Point mutations in a minibinder designed against arsenate reductase

The starting design was a helical minibinder of 63 residues, modelled with its first two helices against an arsenate reductase from Bacillaceae. All structures and effects on binding described here were computed, and none was tested by experiment.

Target sequence: MFRFYWYPNCSTCKNAKNWLDANDVSYEAIHIVENPPSPEILQEAADKSGLPLTKLFNTSGKVYREGGYKEKIKEADDAQLKSWLSENGMLIKRPLLIGEKSAAVGFKPEAYETVTASN

Starting binder sequence: SLLEYHVDEAAKTLDLIDKVAPKDPKVIDRGERIYAQAQEAKTADEALLRAEQLIDIYNRVIQ

On binder helix 1, L14 packed against target R65, with which D15 and D18 formed salt bridges. On helix 2, P25 and D29 met target N9, C10 and S11, while binder E32 lay along target S60 to K62 and paired with target R94. Further along that helix, Y35 rested on target S60 and R65, and Q39 reached target T59 and S60. Each mutant was made from the best binder so far, termed the working design, and compared with it.

Mutant 1. P to Y at position 25 was combined with D to N at position 29. P25 had touched target N9, and D29 had contacted target C10 and hydrogen-bonded to target S11. The predicted verdict on binding was unfavorable, and neither mutation was kept. The mutant could not be placed reliably on the target. Weaker hydrogen bonding by a neutral amide or crowding by tyrosine could have been responsible.

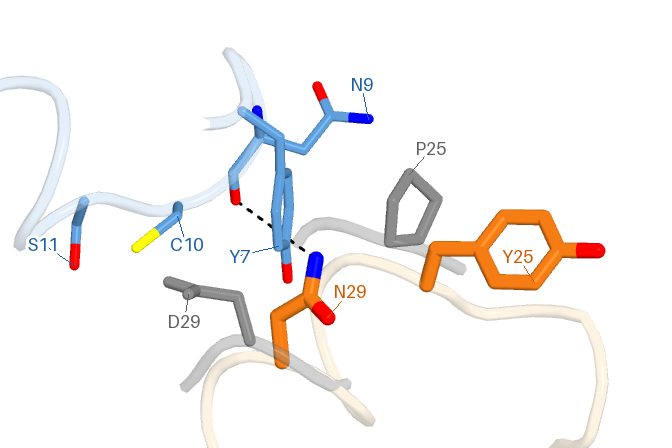
P to Y at position 25 and D to N at position 29, with old side chains gray, new ones orange, and target Y7, N9, C10 and S11 blue. These views use one predicted model apiece and draw its polar contacts as dashes; some don't hold up in repeat predictions, and the text doesn't count them.

Mutant 2. V to L at position 61 altered a helix 3 residue with no persistent target contact. With this mutation included, the binder was predicted to track the working design closely, and valine was retained. Leucine made no lasting contact either, consistent with a conservative exchange away from the interface.

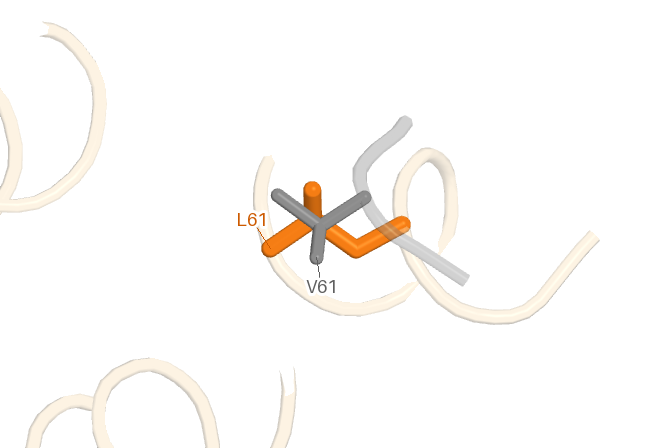
V to L at position 61, with no target residue near enough to be drawn.

Mutant 3. Y to F at position 35 accompanied Q to T at position 39. Y35 had lain against target S60 and R65, and Q39 had hydrogen-bonded to target T59 and touched target S60. Modelled against the target, the mutant showed a loss in affinity and was set aside. No dependable binding arrangement emerged. Threonine may have been too short to reach target T59, although its effect could not be separated from removal of the tyrosine hydroxyl.

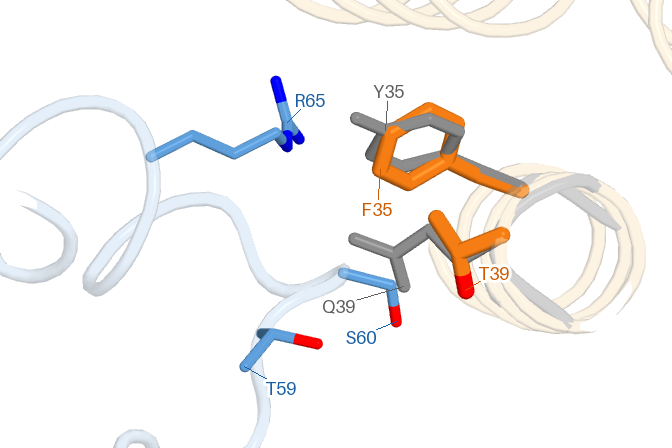
Y to F at position 35 and Q to T at position 39, laid onto the earlier design's pose beside target T59, S60 and R65.

Mutant 4. A to E at position 11 replaced a helix 1 residue that had no consistent contact with the target. The predicted result was an improvement in binding, and this mutant became the working design. E11 only grazed target R65. Because opposite charges attract even without close packing, another carboxylate near this arginine may have supplemented binder D15 and D18.

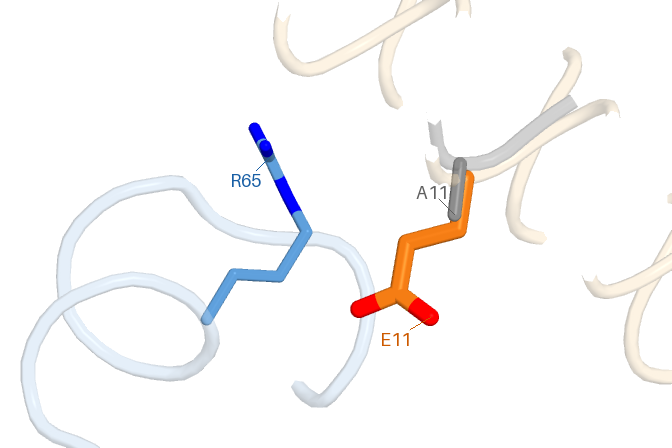
A to E at position 11, shown with target R65.

Mutant 5. R to N at position 33 changed a helix 2 residue that, in the working design, hydrogen-bonded to target S11. The computed assessment was a large gain in affinity, and N33 was carried forward. Asparagine also bonded to target S11, and binder Q39 regained packing against target S60. A short, neutral side chain may have supplied the bond with less loss of flexibility, while removing positive charge from a binder facing a largely basic site.

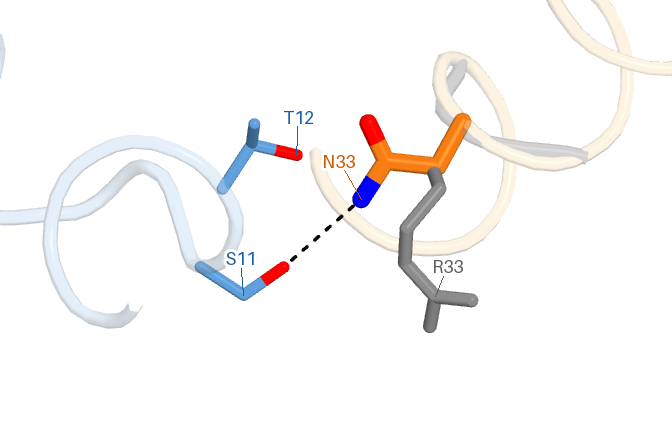
R to N at position 33, shown with target S11 and T12.

Mutant 6. L to K at position 14 replaced the leucine that leaned on target R65. For this mutation the predicted verdict was strongly unfavorable, and L14 stayed. The mutant's position on the target was uncertain. Lysine probably put a repelling charge beside the arginine, where leucine had offered a nonpolar surface.

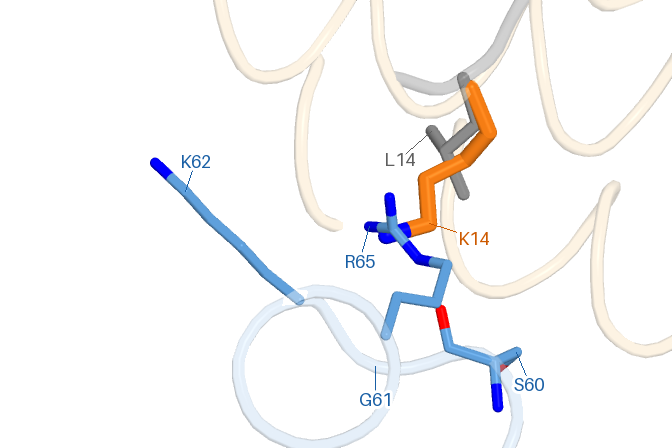
L to K at position 14, laid onto the earlier design's pose beside target S60, G61, K62 and R65.

Mutant 7. Y to L at position 35 was paired with D to K at position 45. Y35 had contacted target S60 and R65, whereas D45, on helix 3, had no regular target partner. Carrying both, the binder was expected to outbind the working design, and it took over that role. L35 touched only target S60, K45 remained unengaged, and binder E40 gained a salt bridge to target K93. The smaller leucine may have let helix 2 settle differently, but neither mutation was tried alone.

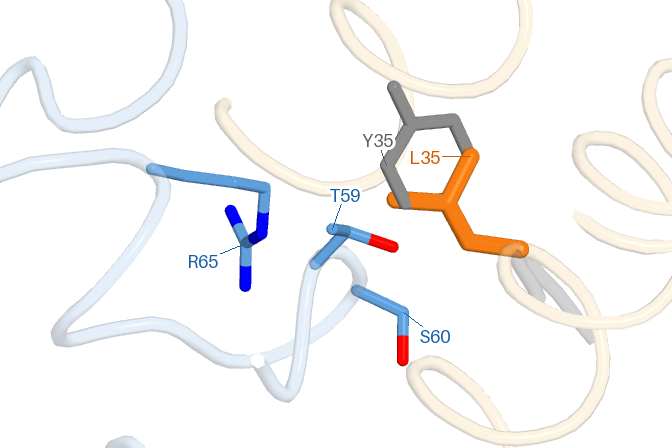
Y to L at position 35, shown with target T59, S60 and R65.

Mutant 8. L to W at position 35 exchanged the leucine now resting on target S60. Assessed against the target, this mutant showed a large predicted loss in affinity and was dropped. No trustworthy model of the complex was obtained. Tyrosine had been accommodated here earlier, so the broader indole ring may have exceeded the available room.

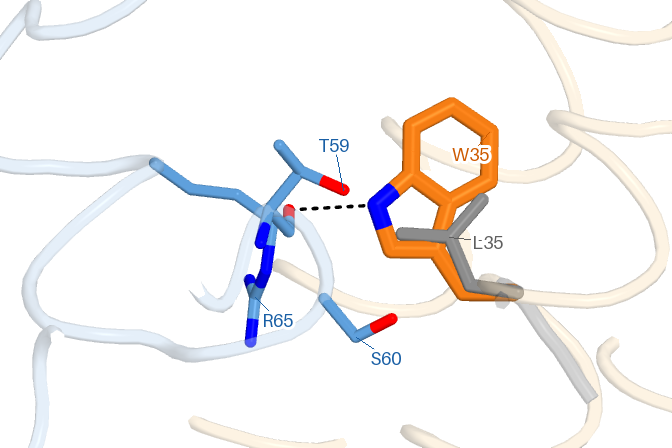
L to W at position 35, shown with target T59, S60 and R65.

Mutant 9. L to Q at position 35 came with E to D at position 40. L35 had packed against target S60, and E40 had paired with target K93. Taking on both was predicted to cause a large loss of binding, so neither was adopted. Q35 still touched target S60, but D40 made no stable contact, and binder Q39 lost its packing on that serine. Aspartate was plausibly too short for the salt bridge, though greater polarity at position 35 could also have contributed.

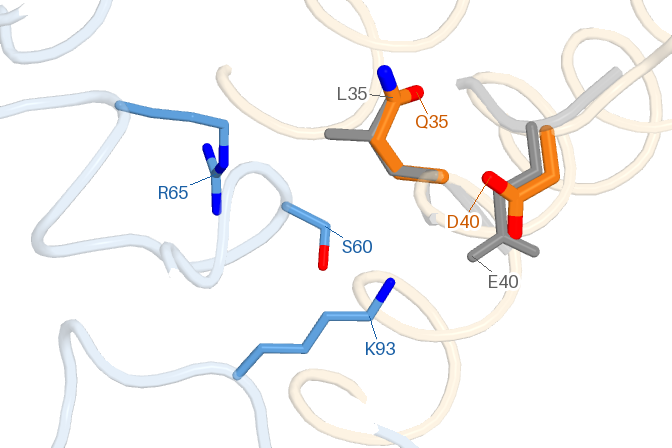
L to Q at position 35 and E to D at position 40, shown with target S60, R65 and K93.

Mutant 10. L to V at position 14 was combined with E to R at position 32. L14 had touched target R65. E32 had packed and hydrogen-bonded along target S60 to K62 and formed salt bridges with target R65 and R94. The prediction pointed to a large loss in affinity, and both mutations were discarded. The binding geometry was left unresolved. Reversing a charge between two target arginines was a likely cause, with the contribution of valine unknown.

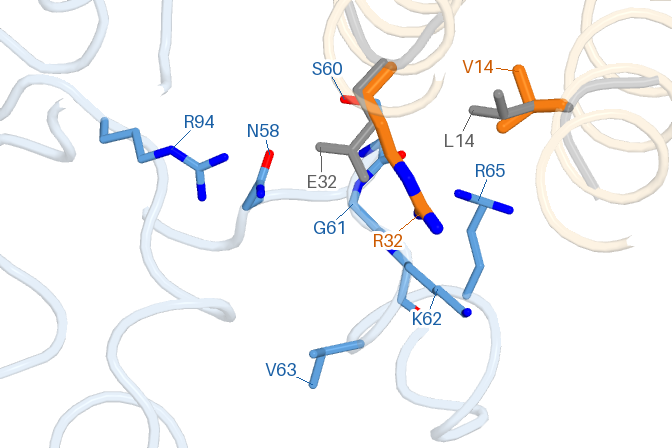
L to V at position 14 and E to R at position 32, laid onto the earlier design's pose near target S60, K62, R65 and R94.

Mutant 11. Q to S at position 39 replaced a glutamine that hydrogen-bonded to the backbone and side chain of target T59 and lay against target T59 and S60. The computed verdict was strongly unfavorable, and Q39 was retained. S39 held no lasting contact, and the salt bridge from binder E40 to target K93 disappeared. Serine can form hydrogen bonds but apparently could not span the distance to this loop.

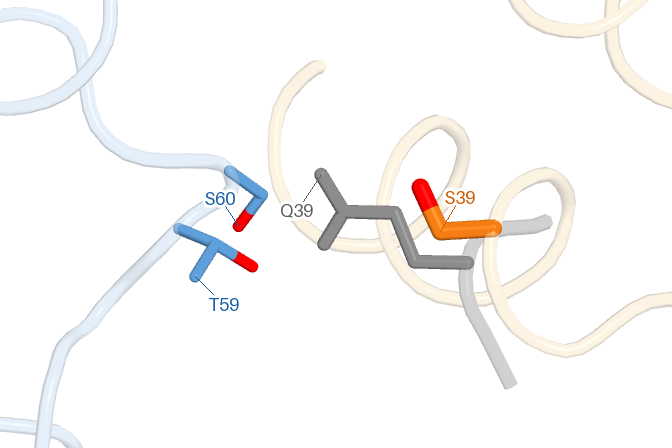
Q to S at position 39, shown with target T59 and S60.

Mutant 12. Q to N at position 39 kept the amide that had bonded to target T59, on a side chain one methylene shorter. With asparagine present, the binder was predicted to underperform the working design, which stood unchanged. N39 merely brushed target T59, and binder E40 again lost target K93. The amide seemed to need the full reach of glutamine.

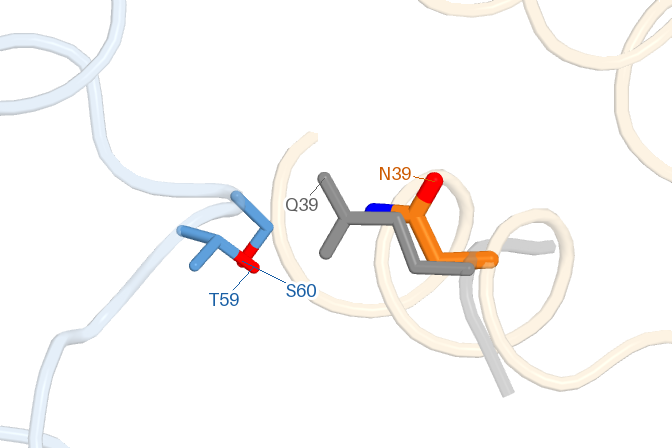
Q to N at position 39, shown with target T59 and S60.

Mutant 13. E to D at position 32 preserved the charge of the residue that bridged target R65 and R94. Modelled against the target, the mutant showed a large loss in affinity and was not kept. D32 retained its backbone hydrogen bond to target S60 and the salt bridge to target R65, but lost the loop packing and the links to target K62 and R94. Charge without sufficient length appeared inadequate.

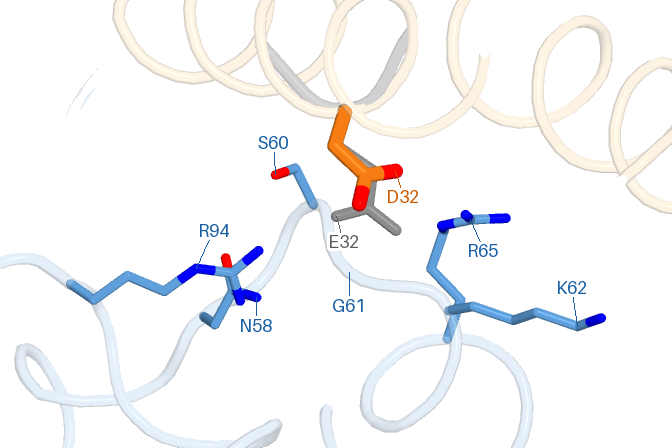
E to D at position 32, shown with target N58, S60, G61, K62, R65 and R94.

Mutant 14. Q to Y at position 39 put an aromatic ring where glutamine had engaged target T59 and S60. The expected result was a large loss of binding, and the mutation was rejected. Y39 packed against both residues without the hydrogen bonds, while binder E11 and E40 lost contact with target R65 and K93, respectively. Packing presumably could not replace the polar bonds, and the ring may have shifted the binder.

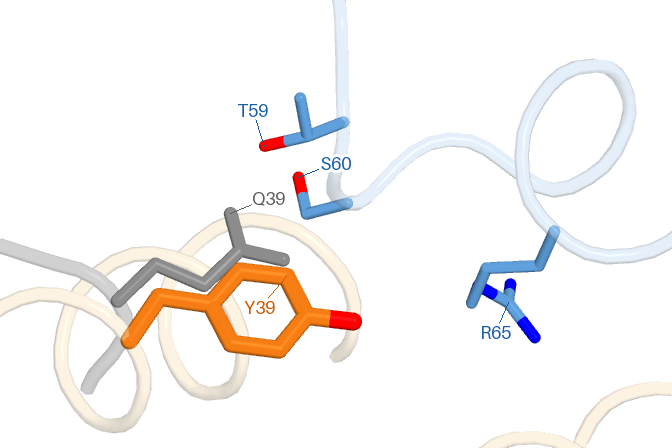
Q to Y at position 39, shown with target T59, S60 and R65.

Mutant 15. Q to T at position 39, this time alone, replaced the same hydrogen-bonding partner of target T59. The computed assessment was a large loss in affinity, and glutamine stayed. T39 had no persistent contact, and binder E40 lost target K93, although binder P25 now touched target N9. As with serine and asparagine, insufficient reach was the likely explanation.

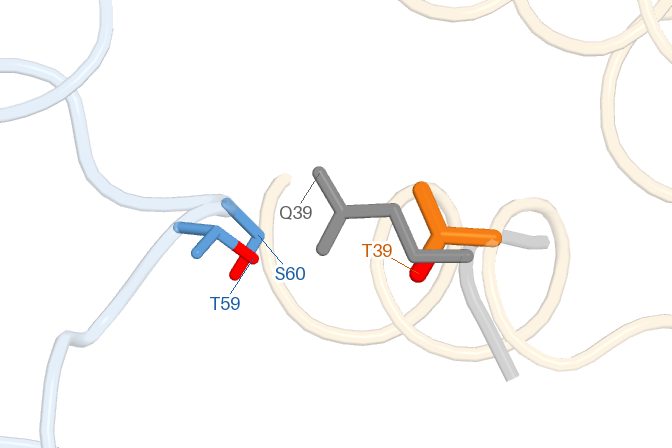
Q to T at position 39, shown with target T59 and S60.

Mutant 16. N to R at position 33 restored the starting residue where asparagine had hydrogen-bonded to target S11. The predicted verdict on this reversion was strongly unfavorable, and N33 remained. Arginine also bonded to target S11, and binder P25 gained contact with target N9, so the contacts did not explain the loss. The result agreed with mutant 5 in suggesting a cost from the charge or flexibility of arginine.

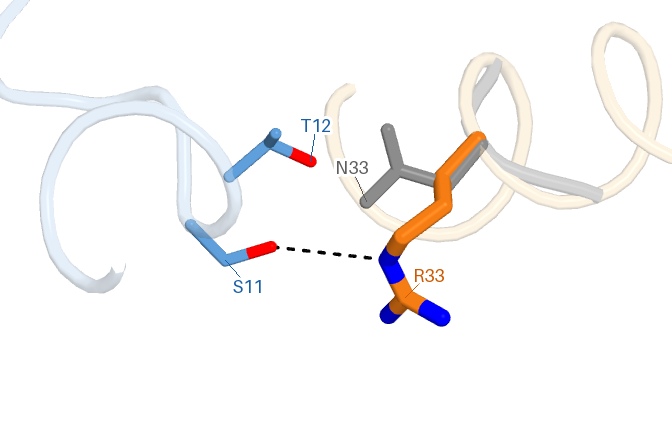
N to R at position 33, shown with target S11 and T12.

Mutant 17. E to Q at position 32 substituted an amide of similar size for the carboxylate paired with target R65 and R94. With this mutation included, the binder was predicted to fall far below the working design, and E32 was kept. Q32 held only its backbone hydrogen bond and packing with target S60. Together with mutant 13, this suggested that the position required both length and negative charge.

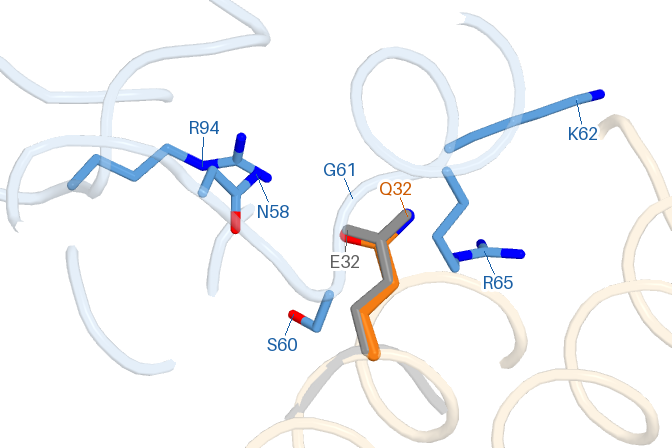
E to Q at position 32, shown with target N58, S60, G61, K62, R65 and R94.

Mutant 18. D to H at position 29 replaced an aspartate that sat against target C10 and S11 and hydrogen-bonded to that serine's backbone and side chain. Assessed against the target, the mutant showed a large predicted loss in affinity and was discarded. It could not be positioned with confidence. A compact carboxylate can accept bonds from a backbone amide and a hydroxyl together, an arrangement the imidazole ring probably could not reproduce.

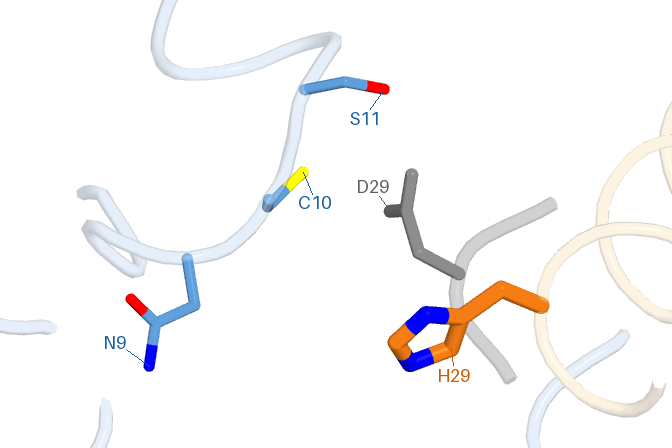
D to H at position 29, shown with target N9, C10 and S11.

The best design overall was mutant 7, which carried A to E at position 11, R to N at position 33, Y to L at position 35 and D to K at position 45. It was predicted to bind far better than the starting design, and its interface was modelled with confidence.

Final binder sequence: SLLEYHVDEAEKTLDLIDKVAPKDPKVIDRGENILAQAQEAKTAKEALLRAEQLIDIYNRVIQ

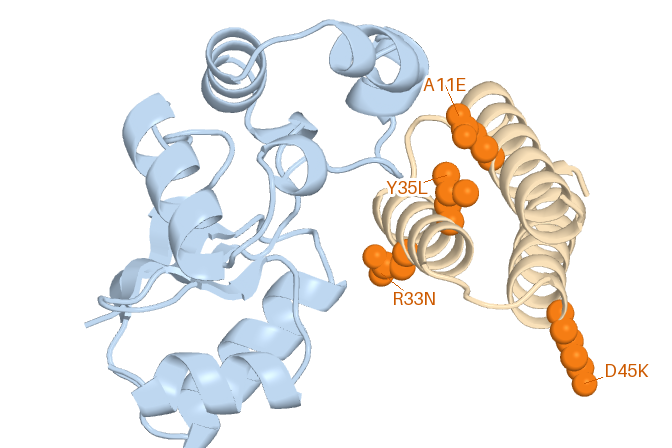
The whole final complex, with the target pale blue, the binder pale orange and side chains that differ from the start as orange spheres.

Against this target, the predictions favored acidic and neutral polar side chains of particular lengths along binder helix 2. These were glutamate at position 32 to span target R65 and R94, glutamine at 39 to bond with target T59, and aspartate at 29 and asparagine at 33 to meet target S11. Leucine at 35 against target S60 and glutamate at 40 opposite target K93 were also favored, although that evidence came mostly from paired mutations. On helix 1, the preferred arrangement surrounded target R65 with leucine at 14 and acids at 11, 15 and 18, the last two of which were never varied.

The predictions argued against positive charge at binder positions 14 and 33, and probably 32, and against tryptophan at 35, histidine at 29 and tyrosine at 39. They also disfavored seemingly conservative changes that shortened the side chain at 32 or 39 or removed the charge at 32.